Refining a Small Helical Binder for a Knr4/Smi1-Like Protein

The target is a Knr4/Smi1-like domain-containing protein from Acinetobacter, and the sequence used here may be just one domain of it.

Target sequence: MDVINKIKSKLQKQNVSLNTPATWQEILAFEYKYQVKLSPILRTYFLEFNGIANRDMDDNYFTFLSLADFQLFESISSYYDKDKHLYPNCFVFSDYLVWCWGYVVQLDQLGLDGVVYHVGGSSKRKIADSFTAFLQQYLIDSNELL

Starting binder, a 70-residue minibinder: MTLKQQLKAALKAFDKAGYDGDKEKVIKYFEKAVELARQIGEENGTKDIEPFVELIRLALDKKLAAIANQ

The site on the target includes an aromatic and hydrophobic surface around Y61, Y96, L97 and W101, bordered by polar residues such as D141 and N143. All structures and binding changes are a prediction model's estimates, not measurements. Each step mutates the best design so far, and every mutation is on the binder.

Step 1 makes L11Q and K12R in the first helix. L11 packs against target Y61, Y96 and L97, while K12 hydrogen-bonds to target N60 and forms a salt bridge with D141. Versus the starting design, the variant is predicted to bind worse, and it has no reliable pose. A polar glutamine probably suits the hydrophobic patch poorly, although the arginine may contribute.

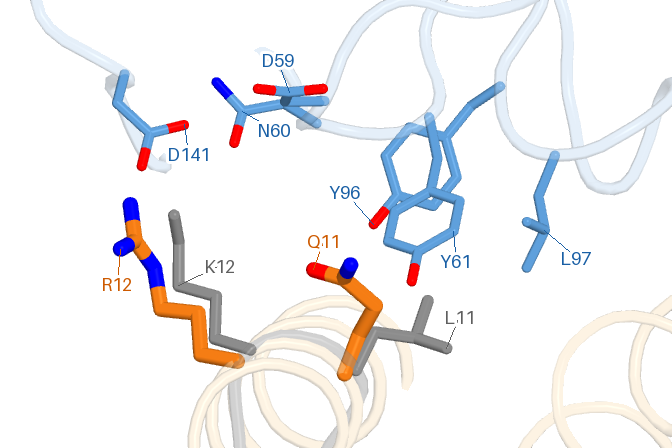
L11Q and K12R on the earlier pose near target Y61, L97 and D141, with old side chains gray, new ones orange and target residues blue. These views use one predicted model apiece and draw its polar contacts as dashes; only those that persist from model to model count as bonds in the text.

Step 2 pairs K12R, again at the lysine facing target N60 and D141, with I40M in the second helix, where I40 grazes target C100 and W101. Carrying these mutations, the binder is expected to bind worse than the starting design. Its placement is uncertain. Both changes conserve chemical character, so shape may matter, but neither can be singled out.

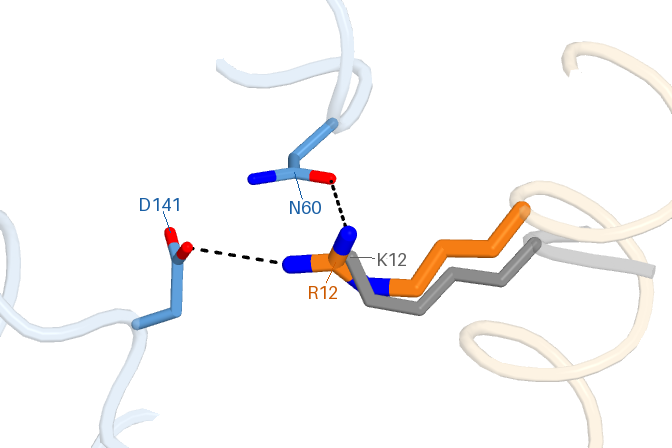
K12R beside target N60 and D141.

Step 3 makes K8T and N44T. K8 bonds to the side chain and backbone of target D141, hydrogen-bonds to N143 and rests on L146. N44 hydrogen-bonds to the backbone of target G120. With both threonines, predicted binding is down, and no dependable pose emerges. Threonine presumably lacks the reach and charge to replace K8.

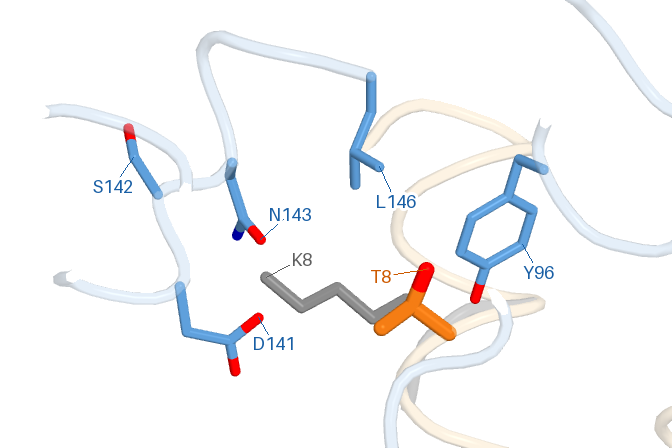
K8T on the earlier pose, near target D141, N143 and L146.

Step 4 makes K4N and A66K. K4 lies against target W101, H118 and L146 and hydrogen-bonds to H118, with its positive charge close to R125. A66 has no lasting contact. In this model, the pair appears to leave the binder better at binding, and it becomes the best design so far. N4 stays on W101 and L146 and hydrogen-bonds to the L146 backbone, while K66 makes no stable contact yet. Relief of repulsion from R125 is a plausible reason.

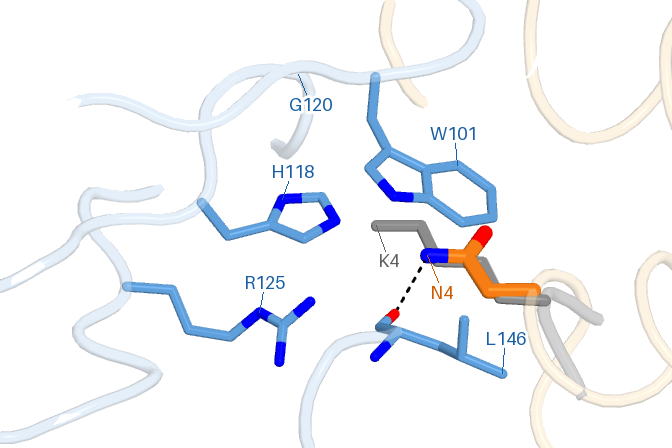
K4N among target W101, H118, R125 and L146.

Step 5 makes L7Y, K12H, N44G and L55F. L7 touches target L97, K12 pairs with D141, N44 bonds to G120, and L55, in the third helix, touches M57 and V98. Following these mutations, predicted binding is greatly reduced, with no trustworthy pose. Larger rings may crowd the interface just as polar links are weakened.

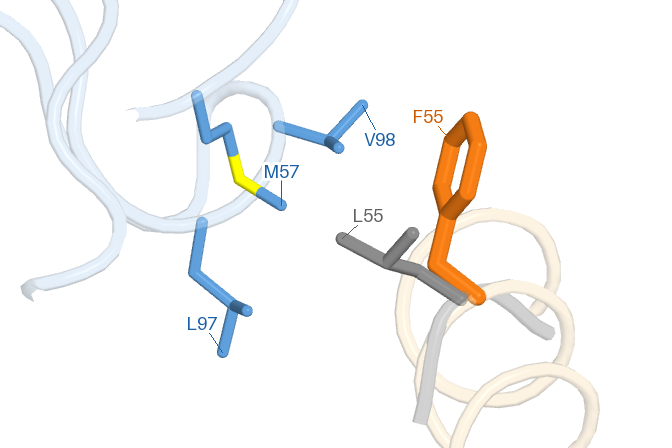
L55F on the earlier pose, near target M57, L97 and V98.

Step 6 makes L11T, D15G, I40M and N44E. L11 sits on target Y61, Y96 and L97, D15 hydrogen-bonds to Y61, I40 touches C100, and N44 bonds to G120. Versus the best design so far, the variant is predicted to bind far worse and cannot be placed with confidence. Threonine offers less hydrophobic surface and glycine tends to destabilize helices, so several causes are possible.

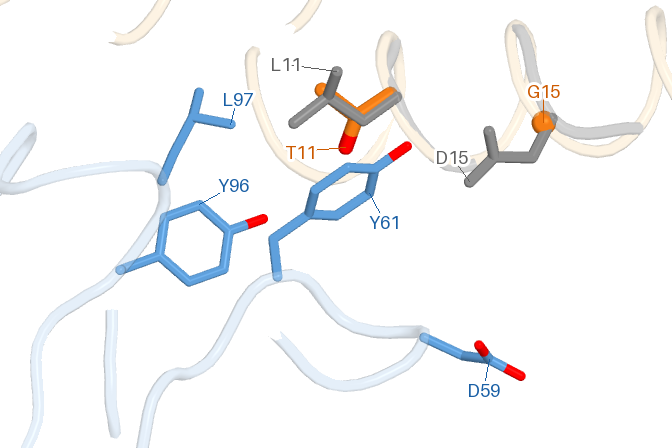
L11T and D15G on the earlier pose, near target Y61, Y96 and L97.

Step 7 makes N4F, L7V, L11D and F14L along the first helix. N4 contacts target W101 and L146, L7 meets L97, L11 covers Y61, Y96 and L97, and F14 brushes Y61. Carrying these, the binder is expected to bind far worse, and its pose is unresolved. Pressing a charged aspartate into a hydrophobic patch is one likely cost.

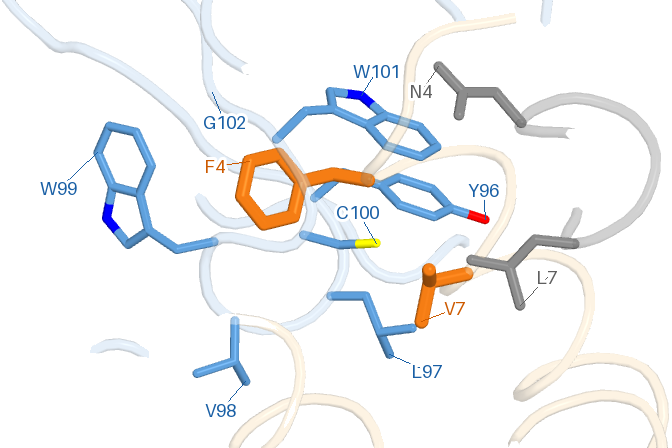
N4F and L7V on the earlier pose, near target L97, C100 and W101.

Step 8 makes D15N, Y19R, T46F and A59L. D15 hydrogen-bonds to target Y61, and T46, in a loop, skims Y80 and W99. Binder Y19 and A59 have no regular contacts. With this set, predicted binding is sharply up, and all four mutations are carried forward.

N15 keeps the bond to Y61, packs against its ring and adds a hydrogen bond to the backbone of target D59. F46 settles on target Y79, binder L59 reaches M57 and Y61, and R19 stays clear. Added hydrophobic contact and the removal of a negative charge near target D59 could both help, but the credit cannot be divided.

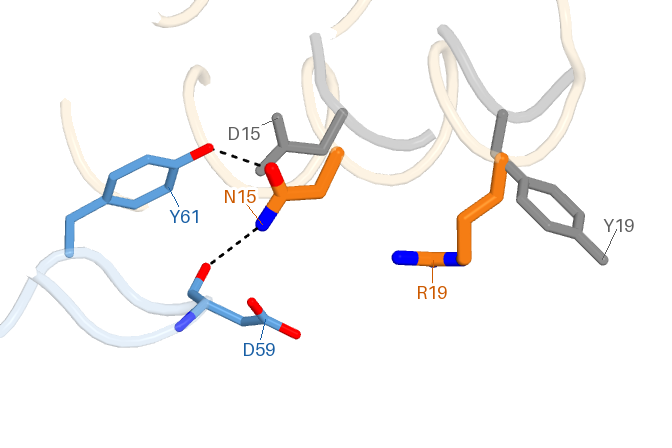
D15N and Y19R, with target D59 and Y61.

Step 9 makes N15D and N44G. N15 engages target D59 and Y61, and N44 rests on G120. In this model, the pair appears to leave the binder far worse at binding. D15 retains only the hydrogen bond to Y61, while G44 makes a backbone hydrogen bond with target G121. Unlike asparagine, a charged aspartate cannot donate a side-chain hydrogen bond, which may explain part of the drop.

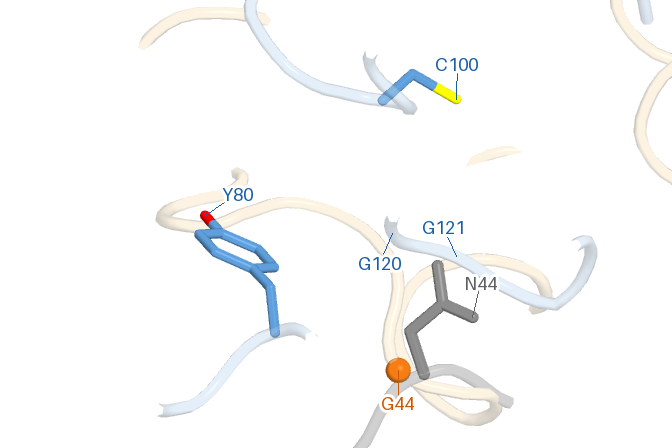
N44G near target Y80, C100, G120 and G121.

Step 10 makes K8I and A37W. K8 holds target D141, N143 and L146, while A37, in the second helix, only just reaches C100. Following these mutations, computed binding is reduced. The pose shifts, with I8 against target W101 and L146, and W37 packing on L97 and C100 and hydrogen-bonding to the L97 and V98 backbone. These gains apparently fail to repay the loss of the lysine's polar bonds.

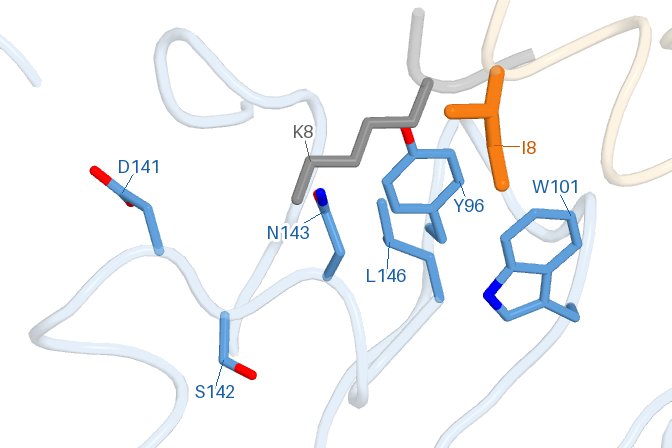
K8I among target W101, D141, N143 and L146.

Step 11 makes N4A, K8E, K12S and F14I. N4 touches target W101 and L146, both lysines pair with D141, and F14 grazes Y61. Versus the best design so far, the variant is predicted to bind far worse, with no settled pose. D141 would lose its positive partners and face a glutamate, which probably repels it.

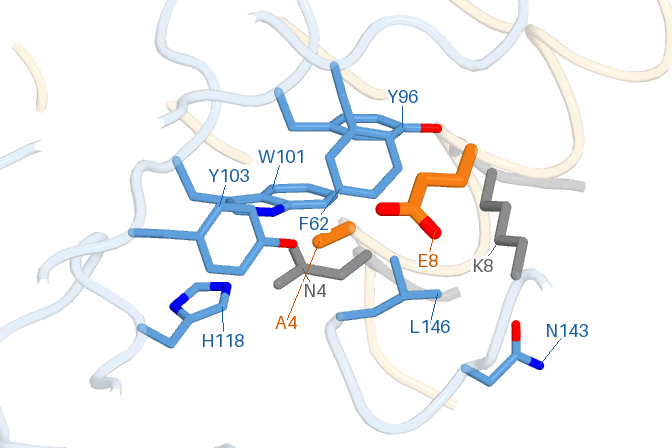
K8E and N4A on the earlier pose, near target W101, N143 and L146.

Step 12 makes N4K and K47F. N4 lies on target W101 and L146, and K47, in the loop, now has no persistent contact. Carrying these, the binder is expected to bind far worse. K4 regains its hydrogen bond to target H118 but again approaches R125. F47 touches target C100, while binder L7 loses Y96, C100 and W101. The result fits the repulsion proposed in step 4, though F47 may share responsibility.

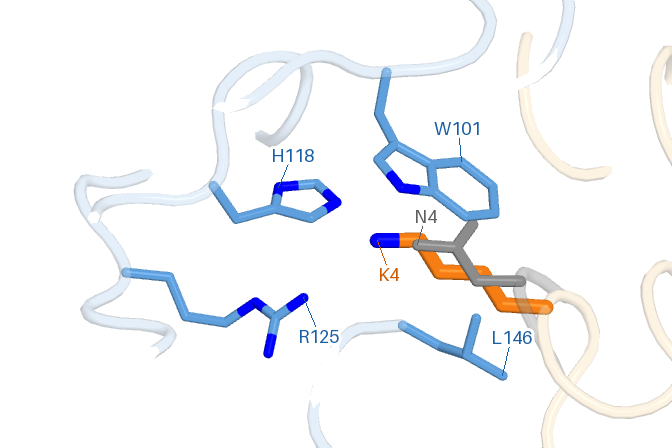
N4K near target W101, H118, R125 and L146.

Step 13 makes A37G and L59A. A37 is barely in reach of target C100, and binder L59 packs against M57 and Y61. With both side chains trimmed, predicted binding is sharply down. Neither new residue keeps a consistent contact, and binder F52 loses target V98. Lost packing and a glycine-weakened helix are both plausible causes.

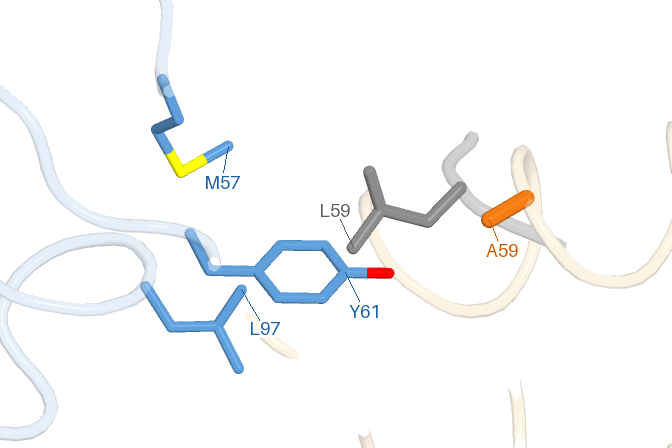
L59A near target M57, Y61 and L97.

Step 14 makes F46M and L59A. F46 rests on target Y79, and binder L59 on M57 and Y61. In this model, the pair appears to leave the binder far worse at binding. M46 touches target Y79 and Y80, A59 merely brushes Y61, and binder L7 loses Y96, L97 and C100. A flexible methionine may support this edge less well than a rigid ring.

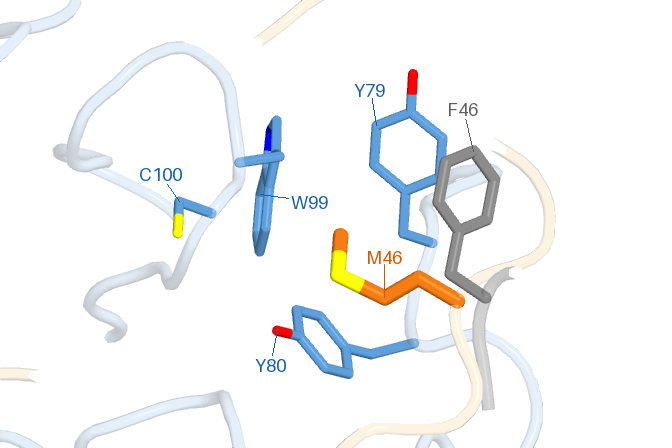
F46M near target Y79, Y80, W99 and C100.

Step 15 makes F52Y and L59A. F52, in the third helix, packs against target L97, V98 and C100, and binder L59 against M57 and Y61. Following these mutations, predicted binding is enhanced, and both are carried forward.

Y52 packs on target Y79 and V98 and hydrogen-bonds to the backbone of V98 and C100. Binder A59 makes only light contact, while binder I56 gains target V98 and L60 gains Y61. The new hydroxyl probably satisfies backbone groups that phenylalanine cannot. Since L59A also appears in steps 13 and 14, its effect is best judged alongside its partners.

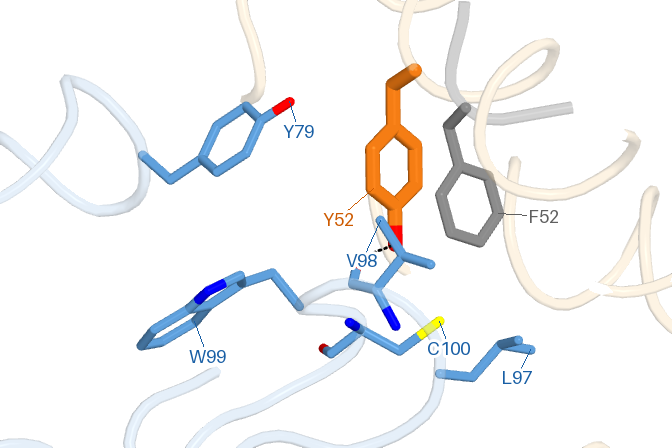
F52Y near target Y79, V98 and C100.

Step 16 makes L11I and A59I. L11 spans target Y61, Y96 and L97, while binder A59 lightly touches M57, L97 and V98. Versus the best design so far, the variant is predicted to bind worse. I59 packs against target M57, Y61 and V98, but I11 keeps only Y61, and binder K8 loses its hydrogen bonds to N143 and the D141 backbone. Isoleucine branches closer to the backbone than leucine and may seat the first helix less well.

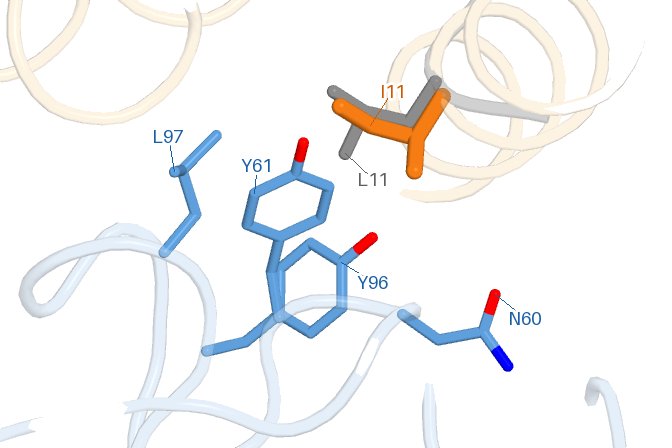
L11I near target Y61, Y96 and L97.

Step 17 makes N4W and A59E. N4 contacts target W101 and L146, and binder A59 skims M57, L97 and V98. Carrying these, the binder is expected to bind far worse, and no convincing pose is found. Tryptophan may be too bulky, and glutamate brings charge to a hydrophobic surface.

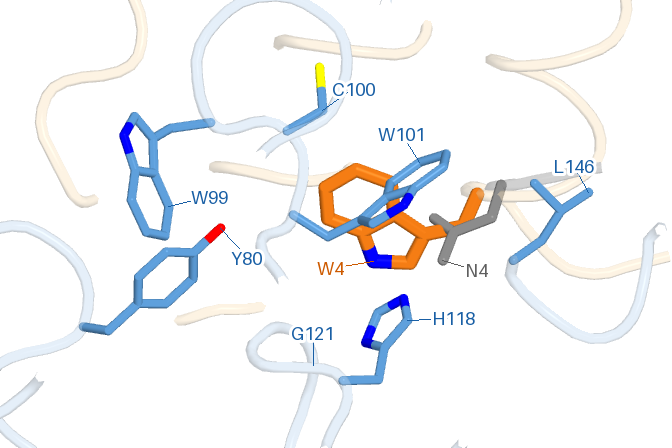
N4W on the earlier pose, near target W101, H118 and L146.

Step 18 makes Q5L, K8S, L11W and K63R. Q5 touches target L146, K8 bonds to D141 and N143, L11 covers Y61, Y96 and L97, and K63 pairs with target D59 and rests on Y61. With this set, predicted binding is sharply down. L5 adds target N143 and R63 keeps the lysine's partners, but S8 makes no polar bonds. W11 meets target N60, Y61 and Y96 but loses L97, and binder K12 parts from D141. Losing the hold on D141 is a likely cause.

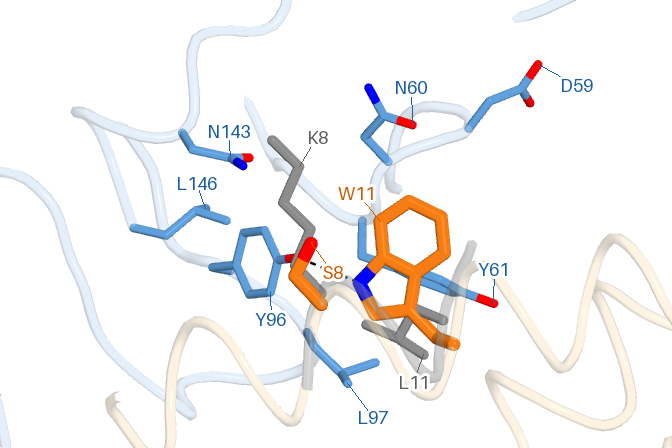
L11W and K8S near target Y61, Y96, L97 and N143.

The best design overall comes from step 15 and differs from the start by K4N, D15N, Y19R, T46F, F52Y and A66K. It is predicted to bind far better than the start, with a confidently modelled interface.

Final sequence: MTLNQQLKAALKAFNKAGRDGDKEKVIKYFEKAVELARQIGEENGFKDIEPYVELIRLALDKKLAKIANQ

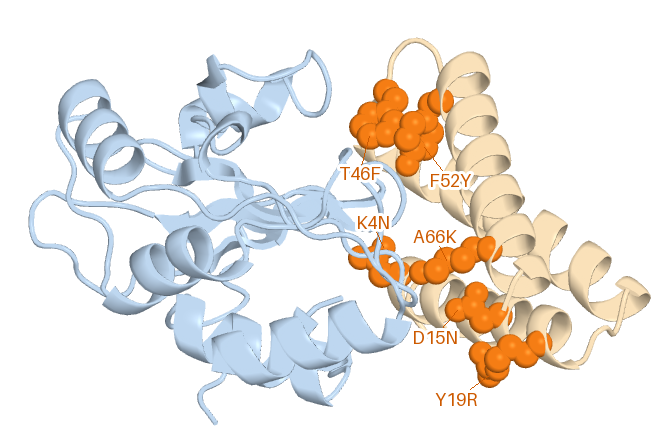
The final complex, with the target pale blue, the binder pale orange and the side chains that differ from the start as orange spheres.

The predictions favor a hydrophobic center on the binder, with leucine at 11 on target Y61, Y96 and L97, leucine at 7 on L97, C100 and W101, and L55 and I56 against V98. They favor aromatic rings near target Y79, supplied by F46 and by Y52, which also hydrogen-bonds to the target backbone.

Around that center, they favor lysines at binder positions 8 and 12 for target D141, and neutral asparagines at 4, on W101, at 15, beside D59 and Y61, and at 44, by Y80 and G121. In the final model, binder K62, K63 and K66 also pair with target D56 or D59.

The predictions argue against positive charge near target R125, acidic side chains facing D141, D59 or the hydrophobic center, and replacing binder K8, L11, K12 or N44. Because every step combines mutations, these preferences are inferences from recurring patterns.